# Nanobody mutations against a Thermotoga PNPLA domain-containing protein

The starting design, a 126-residue nanobody, sat on a mostly helical surface of its target, a PNPLA domain-containing protein from Thermotoga. All structures were predicted, and the binding outcomes were computed from their interfaces rather than measured.

Target: MALVISFGGENGAYLGSIGVLKALKEMGKDDVMVRCCGLSAVPCGLFFLTRSPNRTYSILVREWRNLEKLLNPFFSRGIDRFSMFDALRILMRVGDSLNGVRNHERLYRYVDRLFPAQKIPAGLEIWVFDLLEGKEVVFGEGNDLREAVKASLSFPILYRPYRDRYVPLSWVTGVPEGDVIVSFELKEEAQSPRNALDYLFLSTIARTKKIEKTRMERAKQVLRVECSSHSPAFTARRAYERALELFGG

Starting design: QVQLQESGGGLVQAGGSLRLSCAASGRGFRFYYFGWYRQAPGKEREFVATIDDEGDTKYADSVKGRFTISRDNAKNTVYLQMNSLKPEDTAVYYCAATRDFAAVVYGNKAEYWDYWGQGTQVTVSS

Computed backbone of the complex, before any changes:
Amino acid sequence: MALVISFGGENGAYLGSIGVLKALKEMGKDDVMVRCCGLSAVPCGLFFLTRSPNRTYSILVREWRNLEKLLNPFFSRGIDRFSMFDALRILMRVGDSLNGVRNHERLYRYVDRLFPAQKIPAGLEIWVFDLLEGKEVVFGEGNDLREAVKASLSFPILYRPYRDRYVPLSWVTGVPEGDVIVSFELKEEAQSPRNALDYLFLSTIARTKKIEKTRMERAKQVLRVECSSHSPAFTARRAYERALELFGG
Amino acid sequence: QVQLQESGGGLVQAGGSLRLSCAASGRGFRFYYFGWYRQAPGKEREFVATIDDEGDTKYADSVKGRFTISRDNAKNTVYLQMNSLKPEDTAVYYCAATRDFAAVVYGNKAEYWDYWGQGTQVTVSS
């Protein structure tokens, strides 16, 4: 049976994920199932196309500014619920719309430029959440890679849900189940709610974290990677070093 | 964690060839990225070539087509084949190594390399 490694989808997951994948390849652990969500769909998707951590890292660095523009604050600043609350206030004034604050067609065109038109190869799963059926959906081998990545990057508030139903898994249940769970953790001071909307939003986040914790408790191992919002290259090196310690030393 | 020893430097006539070797001692040679740098008198240390653990190479524009970096994992040795040498190639040549895969992108900058050899002199006469 192949080892299942599940990658978190927030904070430093963009560069941190390729650090873990590099370590696995160095130790000869090529026969693994990779599950990813949110931001980790990009490094994991690209790695399964290139089969080269080095080439993937080069692409990720090259694309940093493009993705920062499309996906902040989720991309390079970590989860800062304060800035999300401001965006939500804007959307509440607009009223009856599924649209986010940004043009989803720009995101889709960008994904089409970054990823080829092909099926997801064996060994990769991109997990998302289906709001209409209220359950997790797995884009795996044979599914459309571009669609899976678009769904995984359609962060609520920023973008309309993909096909009006799919949102990133990290927003709802946190991280895919797996034998090893890679968690990208950002230390931030807790914020007190300032109003009822803050309170509701923080309560929703707390539910997601509880589900995530339960999955971590069921995993055989949890790899915790400390992230820095101001030094993403540090996150990749940290993830690589932590994975070497965990899997072989 | 790794020690580097360059060899193969010397005096050569312009248009000639020279092959530098960098012997690495320590564990895990195949996981290291390697580079060659050079420093002419009165100048800053300059990027020449890199080779990553997958065998992919990069070169400074001034040496493209003339120099070839290679590695032999069985012998724990990195090579720099220098052809069509010019007087401006005269410098001390340094071998460098790191396991930090940021060197894939930033290996043209000396600060991303953890280990350095002592250097070997290459002199190209007119």
């Amino acid at each position: 049976m192949a080892l299942v490694i599940s990658f978190g989808g927030e904070n430093g997951a963009y560069l941190g994920s390729i650090g873990v994948l590099k370590a696995l390849k160095e130790m000869g652990k090529d026969d693994v199932m990779v599950r990813c969500c949110g931001l980790s769909a990009v490094p994991c998707g690209l790695f399964f196309l290139t089969r080269s951590p080095n080439r993937t890292y080069s692409i990720l660095v090259r694309e940093w500014r493009n993705l920062e523009k499309l996906l902040n604050p989720f991309f390079s600043r970590g989860i800062d619920r304060f800035s999300m609350f401001d965006a939500l206030r804007i959307l509440m004034r607009v009223g009856d719309s599924l649209n986010g604050v940004r043009n989803h067609e720009r995101l889709y065109r960008y994904v089409d430029r970054l990823f080829p038109a092909q099926k997801i190869p064996a060994g990769l799963e991109i997990w998302v959440f289906d709001l209409l059926e209220g359950k997790e959906v797995v884009f795996g081998e044979g599914n459309d890679l571009r669609e899976a990545v678009k769904a995984s990057l359609s962060f609520p508030i920023l973008y309309r849900p993909y096909r009006d139903r799919y949102v990133p898994l990290s927003w709802v249940t946190g991280v895919p189940e797996g034998d090893v769970i890679v968690s990208f953790e950002l230390k931030e001071e807790a914020q007190s709610p300032r109003n009822a909307l803050d309170y509701l939003f923080l309560s929703t986040i707390a539910r997601t974290k509880k589900i995530e914790k339960t999955r971590m408790e069921r995993a055989k191992q949890v790899l915790r990677v400390e992230c820095s919002s101001h030094s993403p290259a540090f996150t990749a090196r940290r993830a690589y070093e932590r994975a070497l310690e965990l899997f072989g030393g | 964690q790794v020690q580097l020893q360059e060899s193969g430097g010397g005096l050569v006539q312009a248009g000639g060839s020279l092959r530098l070797s960098c012997a690495a001692s320590g564990r895990g040679f195949r996981f290291y990225y390697f580079g060659w740098y050079r420093q002419a008198p009165g100048k800053e240390r300059e990027f020449v070539a890199t080779i990553d653990d997958e065998g992919d190479t990069k070169y400074a524009d001034s040496v493209k087509g003339r120099f070839t970096i290679s590695r032999d994992n069985a012998k724990n040795t990195v090579y720099l084949q220098m052809n069509s040498l010019k007087p401006e190639d005269t410098a001390v040549y340094y071998c460098a190594a790191t396991r930090d895969f940021a060197a894939v992108v930033y290996g043209n900058k000396a600060e991303y390399w953890d280990y350095w050899g002592q250097g070997t002199q290459v002199t190209v006469s007119s």

Numbering is sequential along each chain and follows no antibody scheme. CDR1 and CDR2 met target K22, E26 and the stretch from S52 to R55, while CDR3 reached across the helices bearing target I18, Y57 and Y240. All mutations were in the binder, and each variant was compared with the baseline, the best design up to that point.

1. F31Y, F101G and Y106E were combined. F31 had rested against target E26, F101 had nestled among target I18, G19, K22, Y57, A236 and Y240, and Y106 had grazed target Y57 and V61. Predicted binding was much weaker, and the binder could not be placed reliably. Loss of the F101 ring was a plausible cause, though not an isolated one.

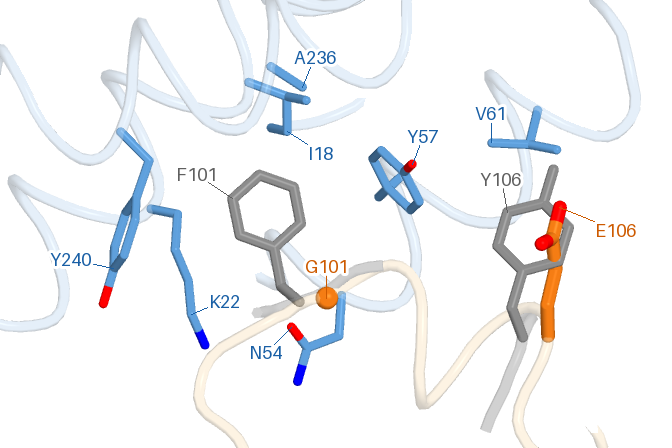
F101G and Y106E laid onto the baseline pose near target I18, Y57, V61 and Y240, with old side chains gray, new ones orange and target residues blue. Here and below, any dashes link polar atoms that lie close in one sampled model; the text counts only contacts that most of the models share.

2. F101Y added a hydroxyl to the ring lying between target I18, Y57 and A236. The calculation strongly disfavored it and gave no dependable pose. This largely nonpolar pocket may have offered the hydroxyl neither room nor a hydrogen-bond partner.

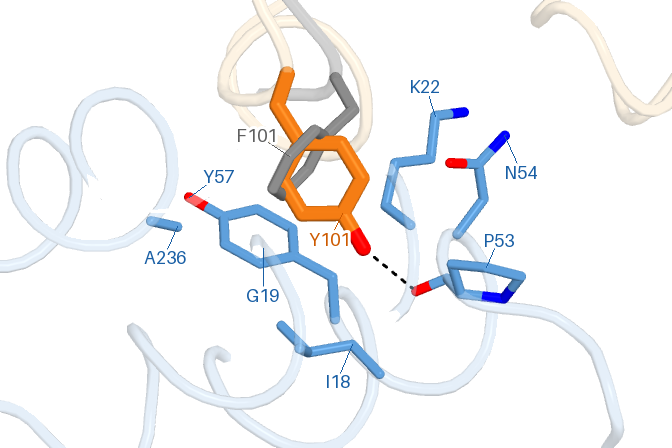
F101Y among target I18, G19, K22, Y57 and A236.

3. R99E reversed the charge of a CDR3 residue that had formed a salt bridge with target E26 and a hydrogen bond with target Y240. Predicted binding was reduced, and the pose became uncertain. Glutamate probably turned attraction to E26 into repulsion.

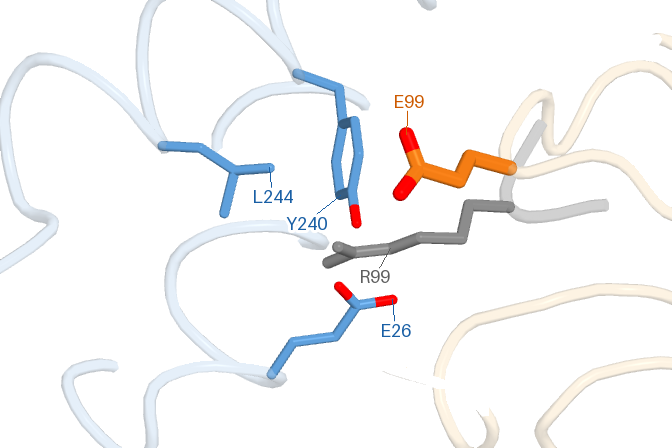
R99E beside target E26, Y240 and L244.

4. D56Y, D100Y and F101W replaced the aspartates paired with target R55 and R237, respectively, and enlarged the ring in the pocket. By the model, this variant was far less likely to bind. No reliable pose emerged. Lost charge pairing and crowding could both have contributed.

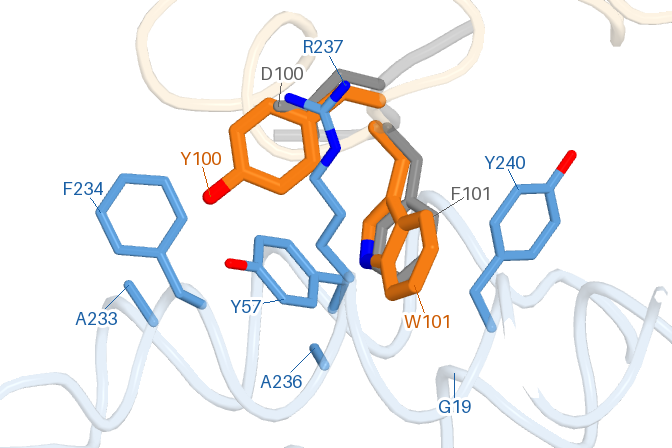
F101W and D100Y near target Y57, A236, R237 and Y240.

5. D56Q neutralized the CDR2 aspartate that had formed a salt bridge with target R55. Predicted binding was essentially unchanged, and the baseline was kept. Q56 made no persistent target contact, suggesting that the bridge contributed little.

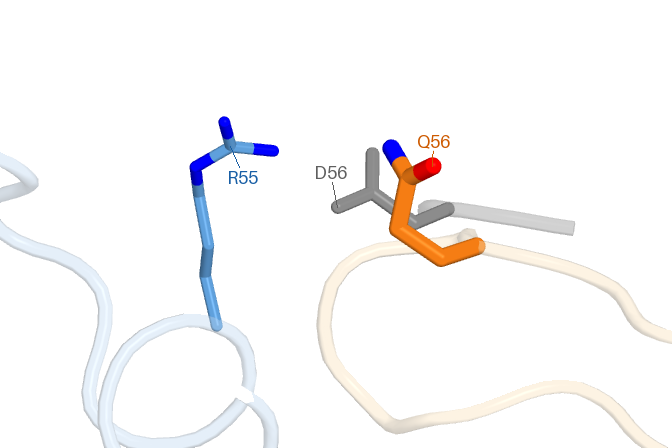
D56Q beside target R55.

6. D52S, D56Y and V105L came together. D52 had hydrogen-bonded to target N54, D56 had paired with target R55, and V105 had lain against target Y57, S58 and V61. Predicted binding fell sharply, leaving no trustworthy pose. Leucine may have crowded the helix, but its effect could not be separated from the others.

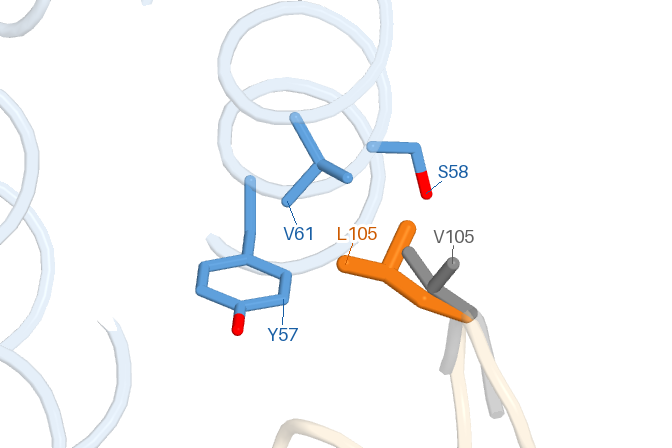
V105L laid onto the baseline pose near target Y57, S58 and V61.

7. Y33D replaced a CDR1 tyrosine that had hydrogen-bonded to target K22 and N54 and leaned on the latter. The mutation was predicted to diminish binding. Its contacts were unresolved, but aspartate was probably too short to serve both partners, despite a charge complementary to lysine.

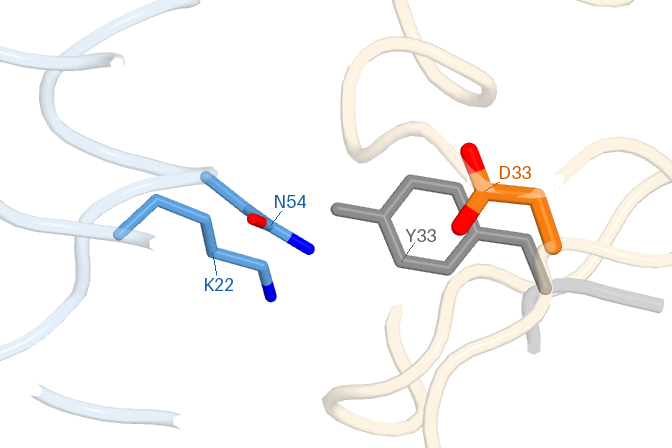
Y33D beside target K22 and N54.

8. E54L, F101S and V104N altered the pocket residue and two residues touching target N54, of which E54 had also hydrogen-bonded to target S52. The combination was heavily disfavored by the calculation, with no settled placement. A small polar serine would likely fill the pocket poorly, although the other mutations may also have mattered.

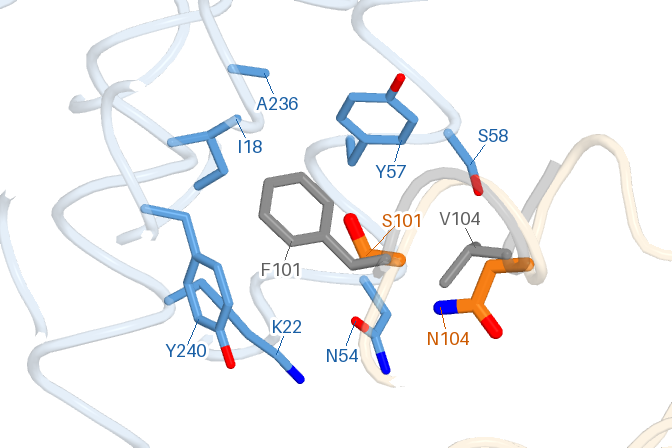
F101S and V104N laid onto the baseline pose near target I18, N54, Y57 and S58.

9. Y33Q, D52K and E54I changed side chains that had together hydrogen-bonded to target K22, S52 and N54. Predicted binding was greatly reduced, and the pose was unreliable. Disruption of this polar network was a reasonable explanation, with no single mutation accountable on this evidence.

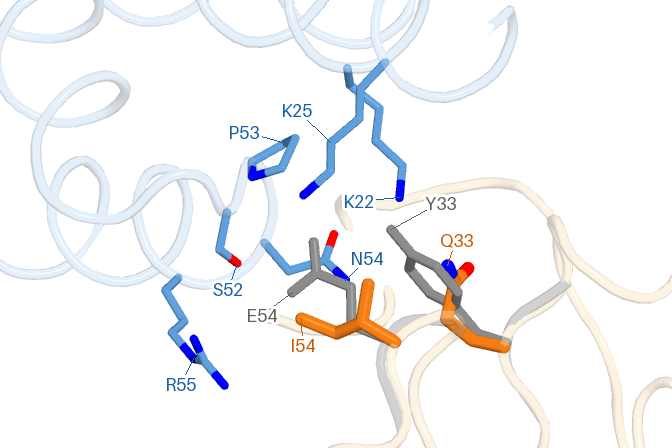
E54I and Y33Q laid onto the baseline pose near target K22, S52 and N54.

10. F101N put a small amide in place of the ring enclosed by target I18, Y57 and Y240. The model rated binding much less likely and found no convincing pose. Asparagine presumably gave up nonpolar packing while introducing a group that is costly to bury.

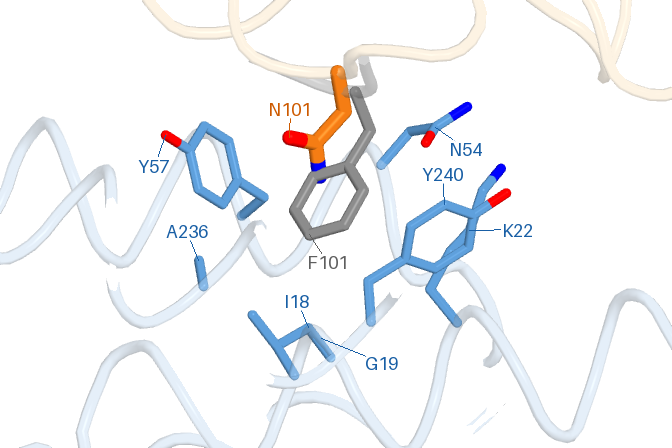
F101N laid onto the baseline pose among target I18, K22, Y57 and Y240.

11. Y33N, D56G and D100I replaced the tyrosine bonded to target K22 and N54 and the aspartates paired with target R55 and R237. Predicted binding was far weaker, and the interface could not be defined. Since D56Q had been tolerated, positions 33 and 100 were the likelier causes, though glycine could also have loosened CDR2.

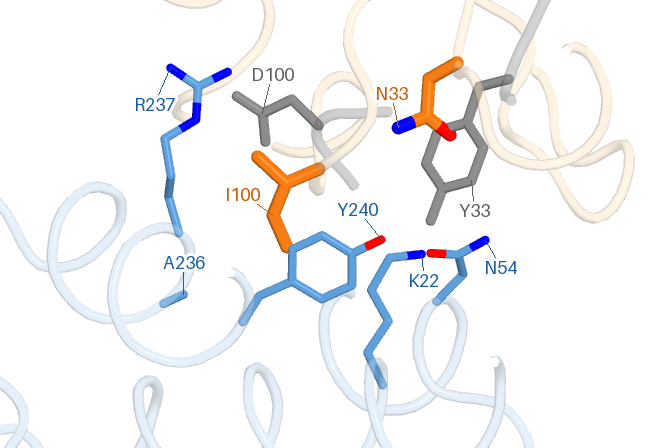
D100I and Y33N near target K22, N54 and R237.

12. A102Y enlarged a CDR3 residue that had only brushed target Y57. Predicted binding stayed about the same, so the starting design remained the baseline. Y102 lay against target A233 and F234 and hydrogen-bonded to the A233 backbone, while binder E54 gained a hydrogen bond to target N54. The cost of ordering and desolvating the tyrosine may have offset these gains.

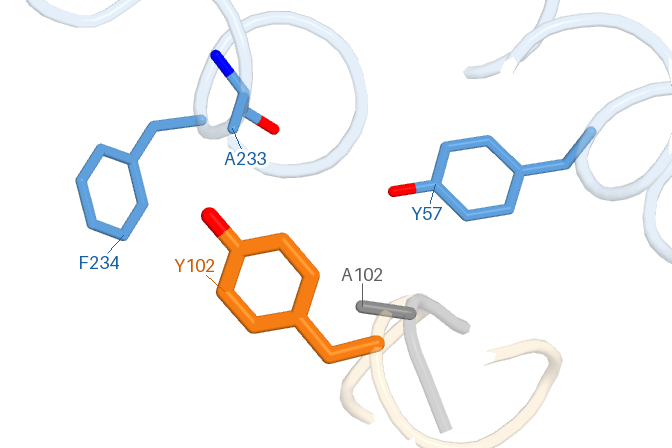
A102Y beside target Y57, A233 and F234.

13. F101M, Y106W and K109R were combined in CDR3. F101 had occupied the pocket, Y106 had skimmed target Y57 and V61, and K109 had made no lasting target contact. Predicted binding was much stronger, and this variant became the baseline. M101 fitted against target I18, K22, P53 and Y57, W106 settled onto target Y57 and V61, and R109 found no steady partner. Binder R99 gained packing against target Y240, while V105 lost its packing against target S58. Flexible, nonpolar methionine may have suited the pocket, and the larger indole may have covered the helix better, but neither was tested alone.

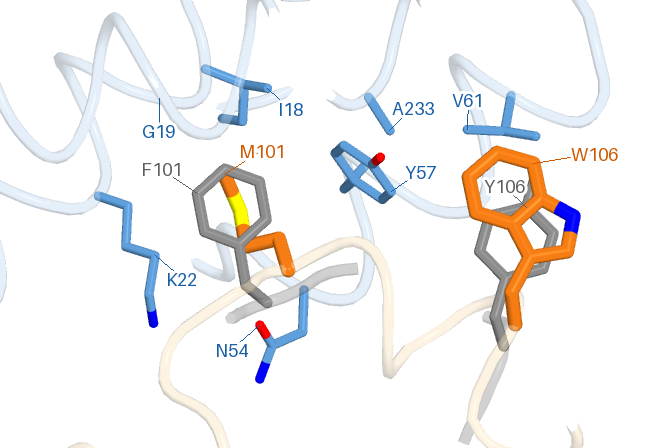
F101M and Y106W near target I18, K22, Y57 and V61.

14. A110G removed the methyl group of a CDR3 residue with no regular target contact. It was predicted to diminish binding severely. G110 also lacked steady contacts, but the pose shifted, and binder E54 and V104 lost their packing against target N54. Glycine may have made the loop too flexible to hold its shape.

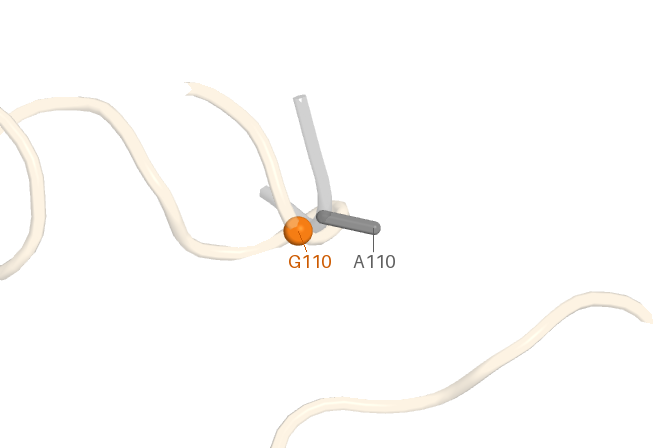
A110G, with no target residue close enough to be drawn.

15. T98Q lengthened a CDR3 side chain that had lightly touched target R237. Predicted binding was weaker. Q98 had no stable target partner, although binder E54 gained a hydrogen bond to target N54 and D56 a salt bridge with target R55. These contacts did not explain the decline.

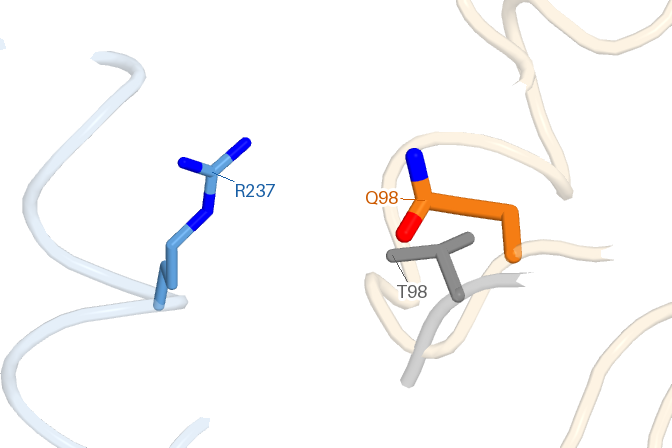
T98Q beside target R237.

16. Y112I replaced a CDR3 tyrosine that had no sustained contact with the target. Predicted binding improved, and the mutation joined the baseline. I112 likewise had no steady partner, but binder W106 now also rested on target A233. The benefit may have come indirectly, through the positioning of the loop.

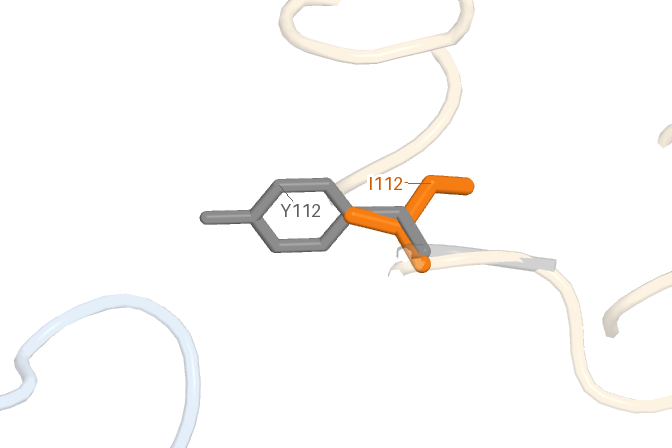
Y112I, with no target residue near enough to be shown.

17. D52L substituted a nonpolar side chain for the aspartate hydrogen-bonded to target N54. Predicted binding was about level with the baseline, which was retained. L52 only grazed N54, and binder W106 lost its packing against target A233. Neither that packing nor the hydrogen bond appeared essential.

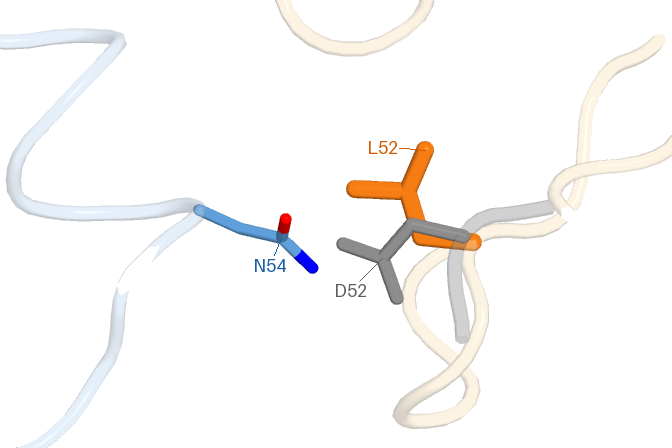
D52L beside target N54.

The best design overall carried F101M, Y106W, K109R and Y112I. Its interface was modelled with confidence, and its predicted binding was far stronger than that of the starting design.

Final design: QVQLQESGGGLVQAGGSLRLSCAASGRGFRFYYFGWYRQAPGKEREFVATIDDEGDTKYADSVKGRFTISRDNAKNTVYLQMNSLKPEDTAVYYCAATRDMAAVVWGNRAEIWDYWGQGTQVTVSS

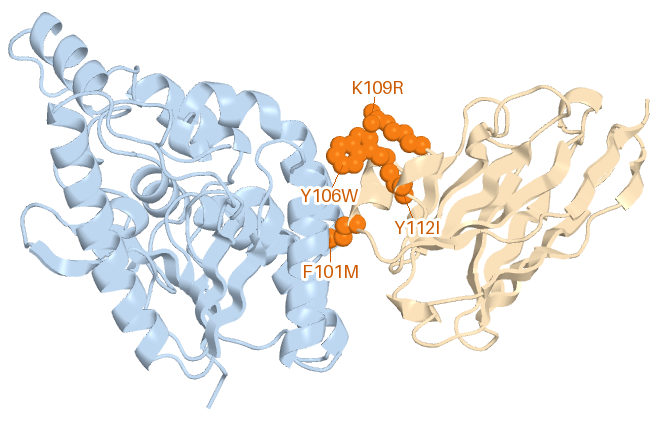
The final complex, with the target pale blue, the binder pale orange and the side chains that differ from the start as orange spheres.

Against this target, the predictions favored a nonpolar CDR3 core bordered by polar contacts. Binder position 101 called for a hydrophobic side chain of moderate size, methionine or phenylalanine, against target I18, K22 and Y57. Tyrosine and asparagine were each strongly disfavored there, as were combinations containing glycine, serine or tryptophan. Alongside it, binder V105 and the broad ring of W106 covered target Y57 and V61.

At the border, the predictions favored a positive residue at binder position 99, facing target E26, and tyrosine at position 33, reaching target K22 and N54. Acidic replacements at either were disfavored. Binder D100 paired with target R237 and seemed worth keeping, although it was never mutated alone, whereas positions 52, 56 and 102 each tolerated a substitution without gain. Away from direct contact, the predictions favored threonine over glutamine at 98, alanine over glycine at 110 and isoleucine over tyrosine at 112, suggesting that the residues shaping CDR3 mattered along with those touching the target.